The target was a DUF721 domain-containing protein from unclassified Alphaproteobacteria. Its sequence, possibly one domain of the full protein, was: MKNFKKINELFSNITKQIYKRHDNNFLIILDNWKLIVGNHLSNKSFPKKLNKDNTLIVMVDNEYLLDFQYQTENFKKKINALLESNTICKIKY

The site spanned helices and strands, mixing hydrophobic side chains with lysines and aspartates. The starting design was an 84-residue helical minibinder: SNEEEDAGLSPEQKIIRKIERILFQAFLNVNDQIESVEKEIEKMKGKDPEKVEMLEILLFILKLIKRIIKILMVIVGKLDKYDN

Backbone model:
Amino acid sequence: MKNFKKINELFSNITKQIYKRHDNNFLIILDNWKLIVGNHLSNKSFPKKLNKDNTLIVMVDNEYLLDFQYQTENFKKKINALLESNTICKIKY
Amino acid sequence: SNEEEDAGLSPEQKIIRKIERILFQAFLNVNDQIESVEKEIEKMKGKDPEKVEMLEILLFILKLIKRIIKILMVIVGKLDKYDN
Repeated sequence: MKNFKKINELFSNITKQIYKRHDNNFLIILDNWKLIVGNHLSNKSFPKKLNKDNTLIVMVDNEYLLDFQYQTENFKKKINALLESNTICKIKY
Repeated sequence: SNEEEDAGLSPEQKIIRKIERILFQAFLNVNDQIESVEKEIEKMKGKDPEKVEMLEILLFILKLIKRIIKILMVIVGKLDKYDN
């Protein structure tokens, strides 16, 4: 029990040193990727990173690229709702 | 796999993107395992306290693994400078 508390504190400290405020927005997107794009498309893609200019970079299997492009505005709306802000301005594939 | 930049990817950049996909697949798998363990804990609550205790230890370990994968994804995502 004490060892579990120490391990949690260690990871919390490491996380604070690595994660900037901007990285927290990316982690919210990562944790909710299935919700954002749906179960099927989540297996054909992954969020790669969130740039400082608030462009989200997404890697997509080539055969599904058009599906993602058609739904980009829906994805942006879902992401910004999760972030409770108008943070994401662009998704790049 | 994406856009005009596929033709200009260095061997290093191709390797980084493959690692990123592997990490994300591992992230999805660990999330599925966490959900499965959480459901089993709820099923066994009040029925088998020793099994629940073992499942809670497993859940803790899976959540640590998930945190490690998330850290690696952030770090590796920053290594690919050609996305900027």

The binder's second helix lay against target Leu30, Phe46 and Lys48, while its third ran past target Phe4, Phe11 and Asp31. All structures and binding effects described here were predicted by computation, not measured. Each candidate was made from, and compared with, the best design so far, called the parent sequence.

Once F24L/F27L was in the sequence, predicted affinity was lower. On helix 2, Leu24 kept target Trp33, Phe46 and Pro47 but no longer reached Leu30, and Leu27 lost target Asp31. The smaller leucines probably covered this surface less fully than the rings had.

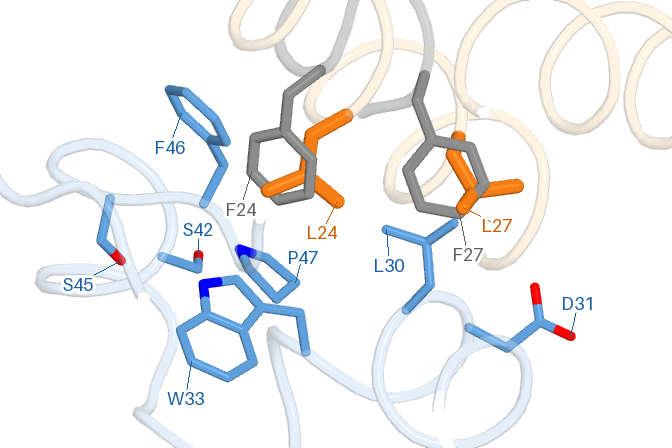
F24L/F27L beside target Leu30, Trp33 and Phe46, with old side chains gray, new ones orange and target residues blue. Here and below, any dashes link polar atoms that lie close in one sampled model; some don't hold up in repeat predictions, and the text doesn't count them.

With E3R/L28G, binding was likely to be comparable, so the parent sequence stayed. Binder position 3 had no lasting contact in either form, and Leu28 had only grazed target Lys34, Ser42 and Asn43, leaving little for glycine to lose.

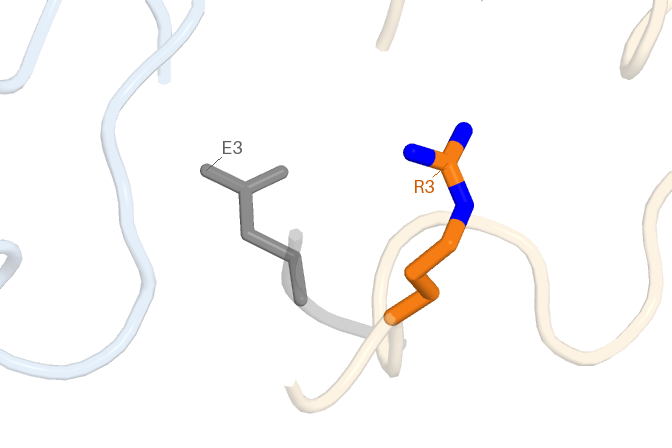
E3R, with the old binder laid onto the new pose and no target residue near enough to draw.

Computationally, the binder carrying N2Y/F24H bound comparably to the parent sequence. Tyr2 gave up a hydrogen bond to the target's Val60 backbone, and His24 retained only target Phe46. New contacts, including binder Arg67 against target Phe11, may have offset these losses.

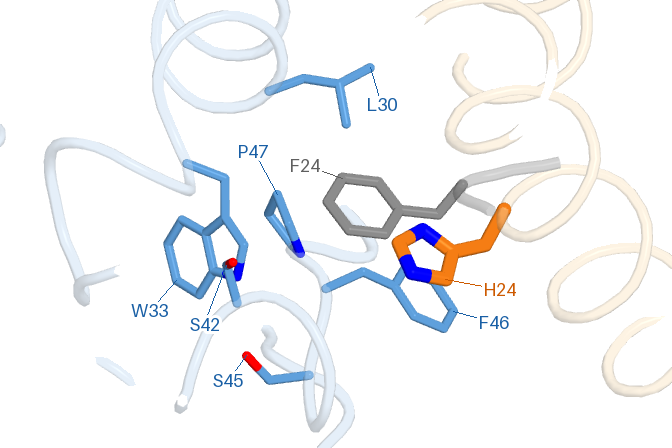
F24H among target Leu30, Trp33 and Phe46.

The V74I/D80Y candidate's predicted affinity appeared lower. Ile74 gained packing against target Ile18 and Tyr19, but Tyr80, in the binder's terminal loop, surrendered aspartate's salt bridge to target Lys48 and found no replacement. That loss may have outweighed the added packing.

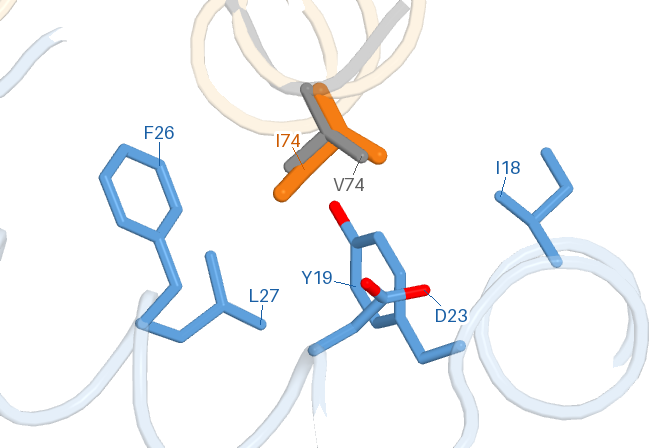
V74I near target Ile18, Tyr19 and Leu27.

Once S1Q/D80W was introduced, computed affinity fell. Binder position 1 remained at the fringe of the site, while Trp80 lost hold of target Lys48. A bulky ring again seemed a poor substitute for a small polar partner to this lysine.

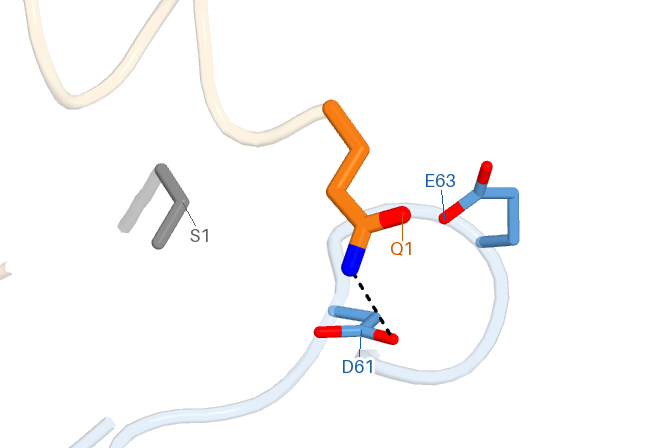
S1Q near target Asp61 and Glu63, with the old binder laid onto the new pose.

With F24Y/E35A, binding was expected to be far better, and this candidate became the parent sequence. Tyr24 kept a ring against target Leu30 and Phe46 and added a hydrogen bond to the Ser42 backbone. Tyrosine suits such a spot because it offers both a hydrophobic face and a polar tip. Helix 3 also gained contacts with target Phe11 and Thr15. Binder position 35 had no steady contact before or after, so Tyr24 was the likelier cause, though it was not tested alone.

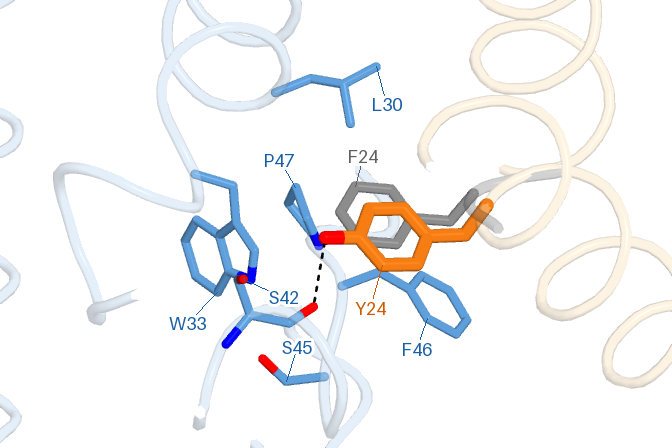
F24Y among target Leu30, Ser42 and Phe46.

Computationally, the R21Y/K70L binder bound far less favorably than its parent sequence. Binder Arg21 and Lys70 had formed salt bridges with target Asp61 and Asp31, respectively. Removing both charges plausibly loosened two helices at once, but the candidate could not be placed reliably, so its contacts were unknown.

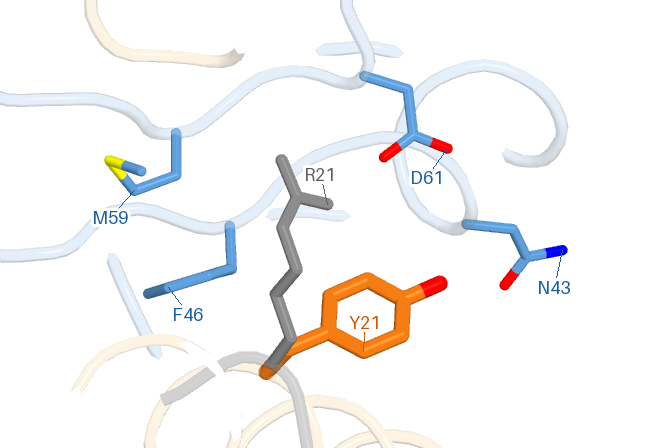
R21Y near target Phe46, Met59 and Asp61.

The Y24W/K78M candidate's modelled affinity seemed lower. Trp24 kept the bond to target Ser42 and added Trp33, Ser45 and Pro47 as partners. However, Met78 lost lysine's salt bridge to target Asp23, and helix 3 shed packing against target Phe11, Thr15 and Leu27. Gains at one position apparently did not cover losses elsewhere.

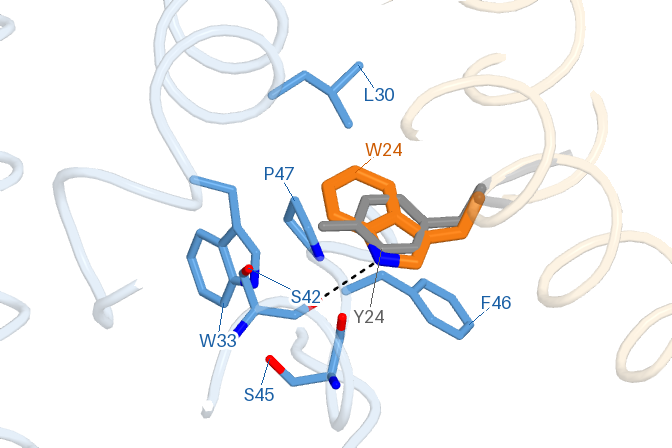
Y24W among target Trp33, Ser42 and Phe46, with the old binder laid onto the new pose.

Once R17L/D80S was in place, predicted affinity was essentially unchanged, and the mutations were not kept. Leu17 still touched target Met59 while removing a positive charge near target Lys48. Ser80 replaced the salt bridge to that lysine with a hydrogen bond, suggesting that a neutral polar group could serve there.

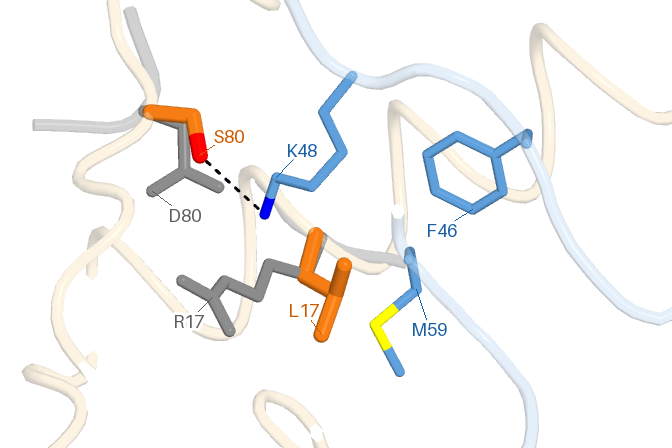
R17L/D80S beside target Phe46, Lys48 and Met59.

With F60L/K70V, binding was expected to be poorer. Leu60 traded target Phe4 and Ile7 for Asn8, and Val70 touched target Leu30 but could not pair with Asp31 as lysine had. Binder Tyr24 also lost its hydrogen bond. Any of these changes could have contributed.

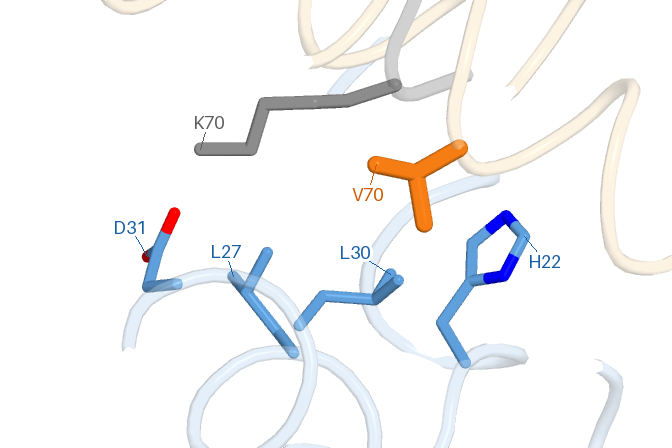
K70V near target Leu27, Leu30 and Asp31.

Computationally, the binder carrying I71A/N84Q bound more favorably, and it became the parent sequence. Ile71 had rested against target Phe11, Thr15 and Tyr19, whereas Ala71 merely brushed Tyr19, and Gln84 lost a hydrogen bond to target Lys49. Binder Val74 gained target Asp23, perhaps because alanine let the helix settle differently, but the contacts did not really explain the improvement.

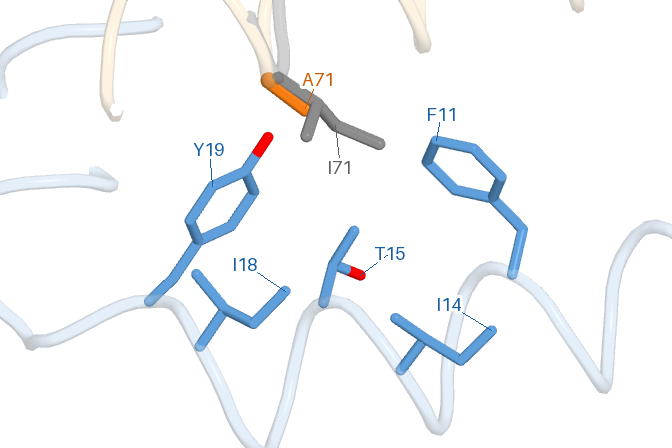
I71A beside target Phe11, Thr15 and Tyr19.

The F60W/D83G candidate's predicted affinity appeared about the same, so it was set aside. Trp60 lost the packing against target Phe4, Ile7 and Asn8. Gly83 left target Ile57, but it and binder Tyr82 formed backbone hydrogen bonds to target Asn51 and Lys49, respectively, possibly compensating.

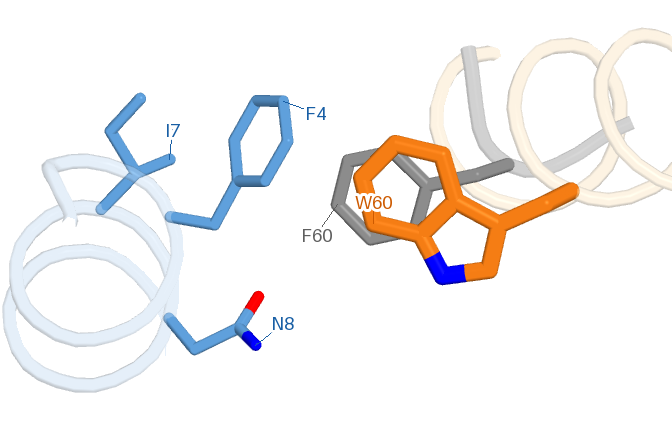
F60W near target Phe4, Ile7 and Asn8.

Once Y24V/M73Q was in the sequence, computed affinity was far lower. Binder Tyr24 and Met73 had both leaned on target Leu30. Valine lacks tyrosine's reach and hydroxyl, and glutamine is more polar than methionine, so that patch probably lost two suitable partners. No dependable pose emerged to confirm this.

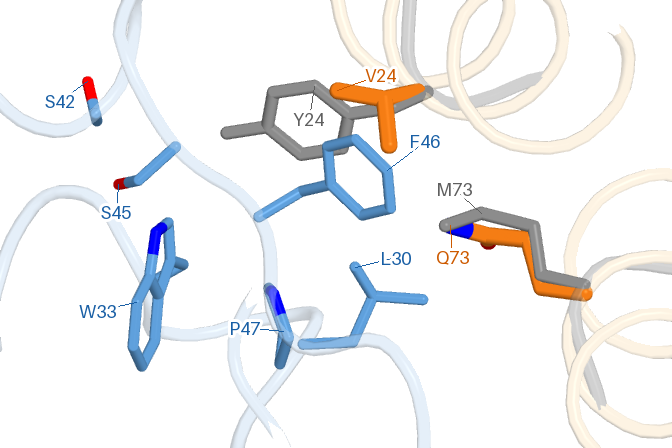
Y24V/M73Q laid onto the earlier design's pose, near target Leu30, Ser42 and Phe46.

With R21I/I57L, binding was predicted to be comparable, and the parent sequence was retained. Ile21 stayed against target Phe46 without arginine's salt bridge to Asp61, and Leu57 preserved the contact with target Phe4. That bridge therefore looked dispensable, casting more suspicion on K70L in the earlier R21Y/K70L pair, although tyrosine could have brought its own problems.

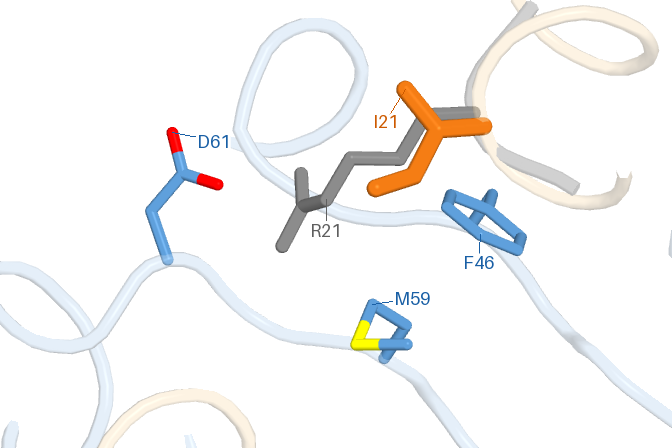
R21I beside target Phe46, Met59 and Asp61.

Computationally, the E3N/Y24I binder compared very unfavorably with the parent sequence. Binder position 3 lost only a glancing contact with target Asn62. Ile24 kept target Phe46 but exchanged Leu30 and the Ser42 hydrogen bond for Phe26 and Lys48, and the whole pose shifted. This suggested that Tyr24 had helped position the binder.

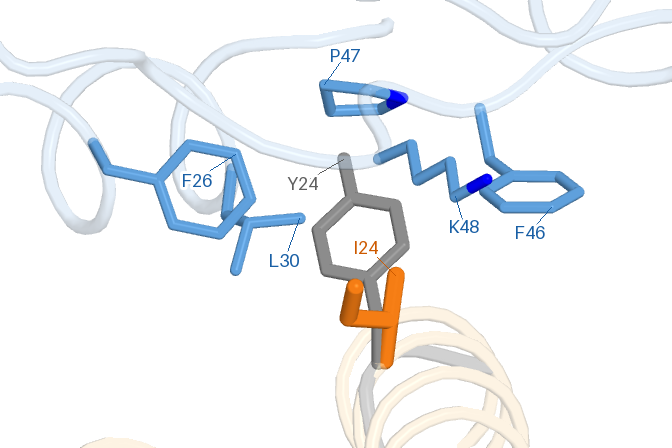
Y24I near target Phe26, Phe46 and Lys48, with the old binder laid onto the new pose.

The F27L/F60L candidate's modelled affinity seemed far lower. Leu27 still met target Leu30, while Leu60 kept target Phe4 but lost Ile7 and Asn8. Shrinking a ring on each helix may have thinned the hydrophobic interface, though these modest contact changes hardly accounted for so large a drop.

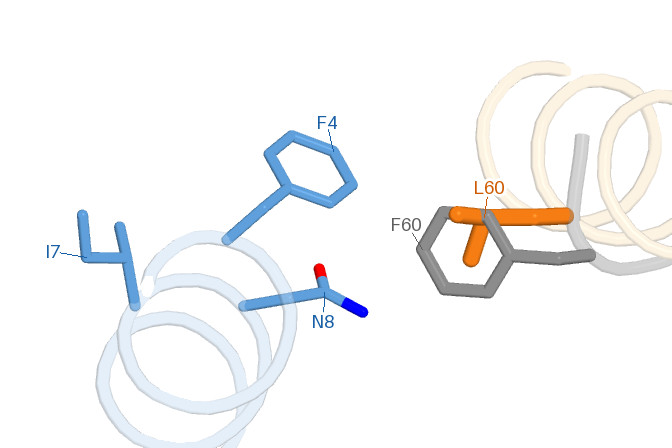
F60L beside target Phe4, Ile7 and Asn8.

Once N2S/L64H was introduced, predicted affinity was lower. Ser2 lost only faint contacts. His64 kept target Phe11 and hydrogen-bonded to Asn8, but both it and binder Phe60 lost target Ile7. The new polar bond probably did not repay the lost hydrophobic packing.

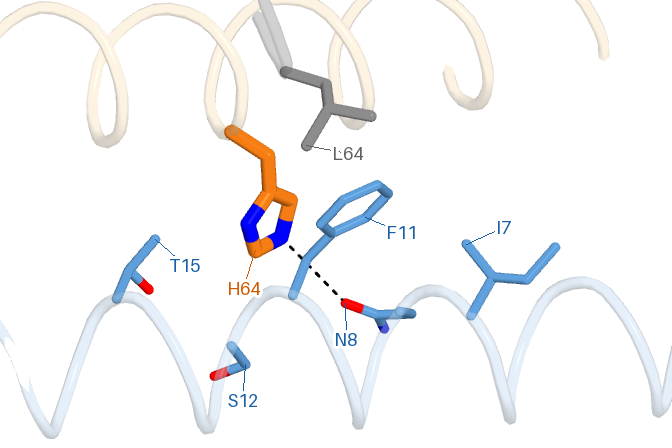
L64H among target Ile7, Asn8 and Phe11.

The best design overall carried F24Y/E35A/I71A/N84Q. It was predicted to bind far better than the starting design, with a confidently modelled interface. Its sequence was: SNEEEDAGLSPEQKIIRKIERILYQAFLNVNDQIASVEKEIEKMKGKDPEKVEMLEILLFILKLIKRIIKALMVIVGKLDKYDQ

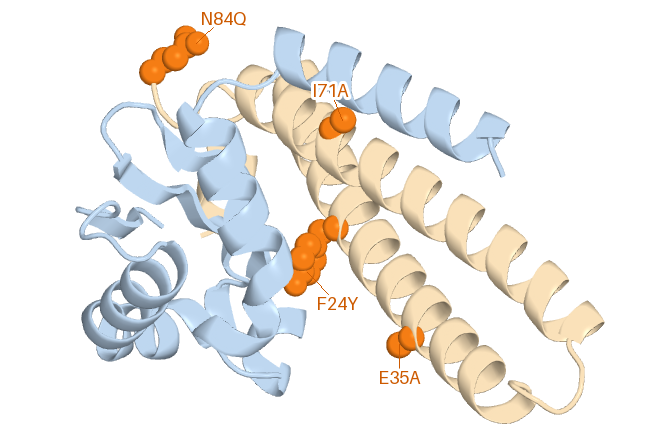
The final complex, with the target pale blue, the binder pale orange and the F24Y/E35A/I71A/N84Q side chains as orange spheres.

Because mutations always came in pairs, preferences at single positions remained inferences. Above all, the predictions favored tyrosine at binder position 24, lying against target Leu30 and Phe46 and bonding to the Ser42 backbone. Candidates with leucine, valine, isoleucine or tryptophan there fell behind their parent sequences, and the one with histidine only matched phenylalanine. The predictions also favored binder Phe27 and Met73 on target Leu30, and binder Phe60 and Leu64 along target Phe4, Ile7 and Phe11. Every candidate with leucine at 27 or 60 did worse, whereas a small alanine sufficed at 71.

Around this hydrophobic center, the predictions favored binder Lys70 and Lys78 opposite target Asp31 and Asp23, and aspartate or serine at binder position 80 opposite target Lys48. The charges at binder positions 17 and 21 appeared optional. The changes to avoid were aliphatic replacements for the interface rings, a polar residue at 64, hydrophobic replacements for those two lysines, and bulky aromatics at 80.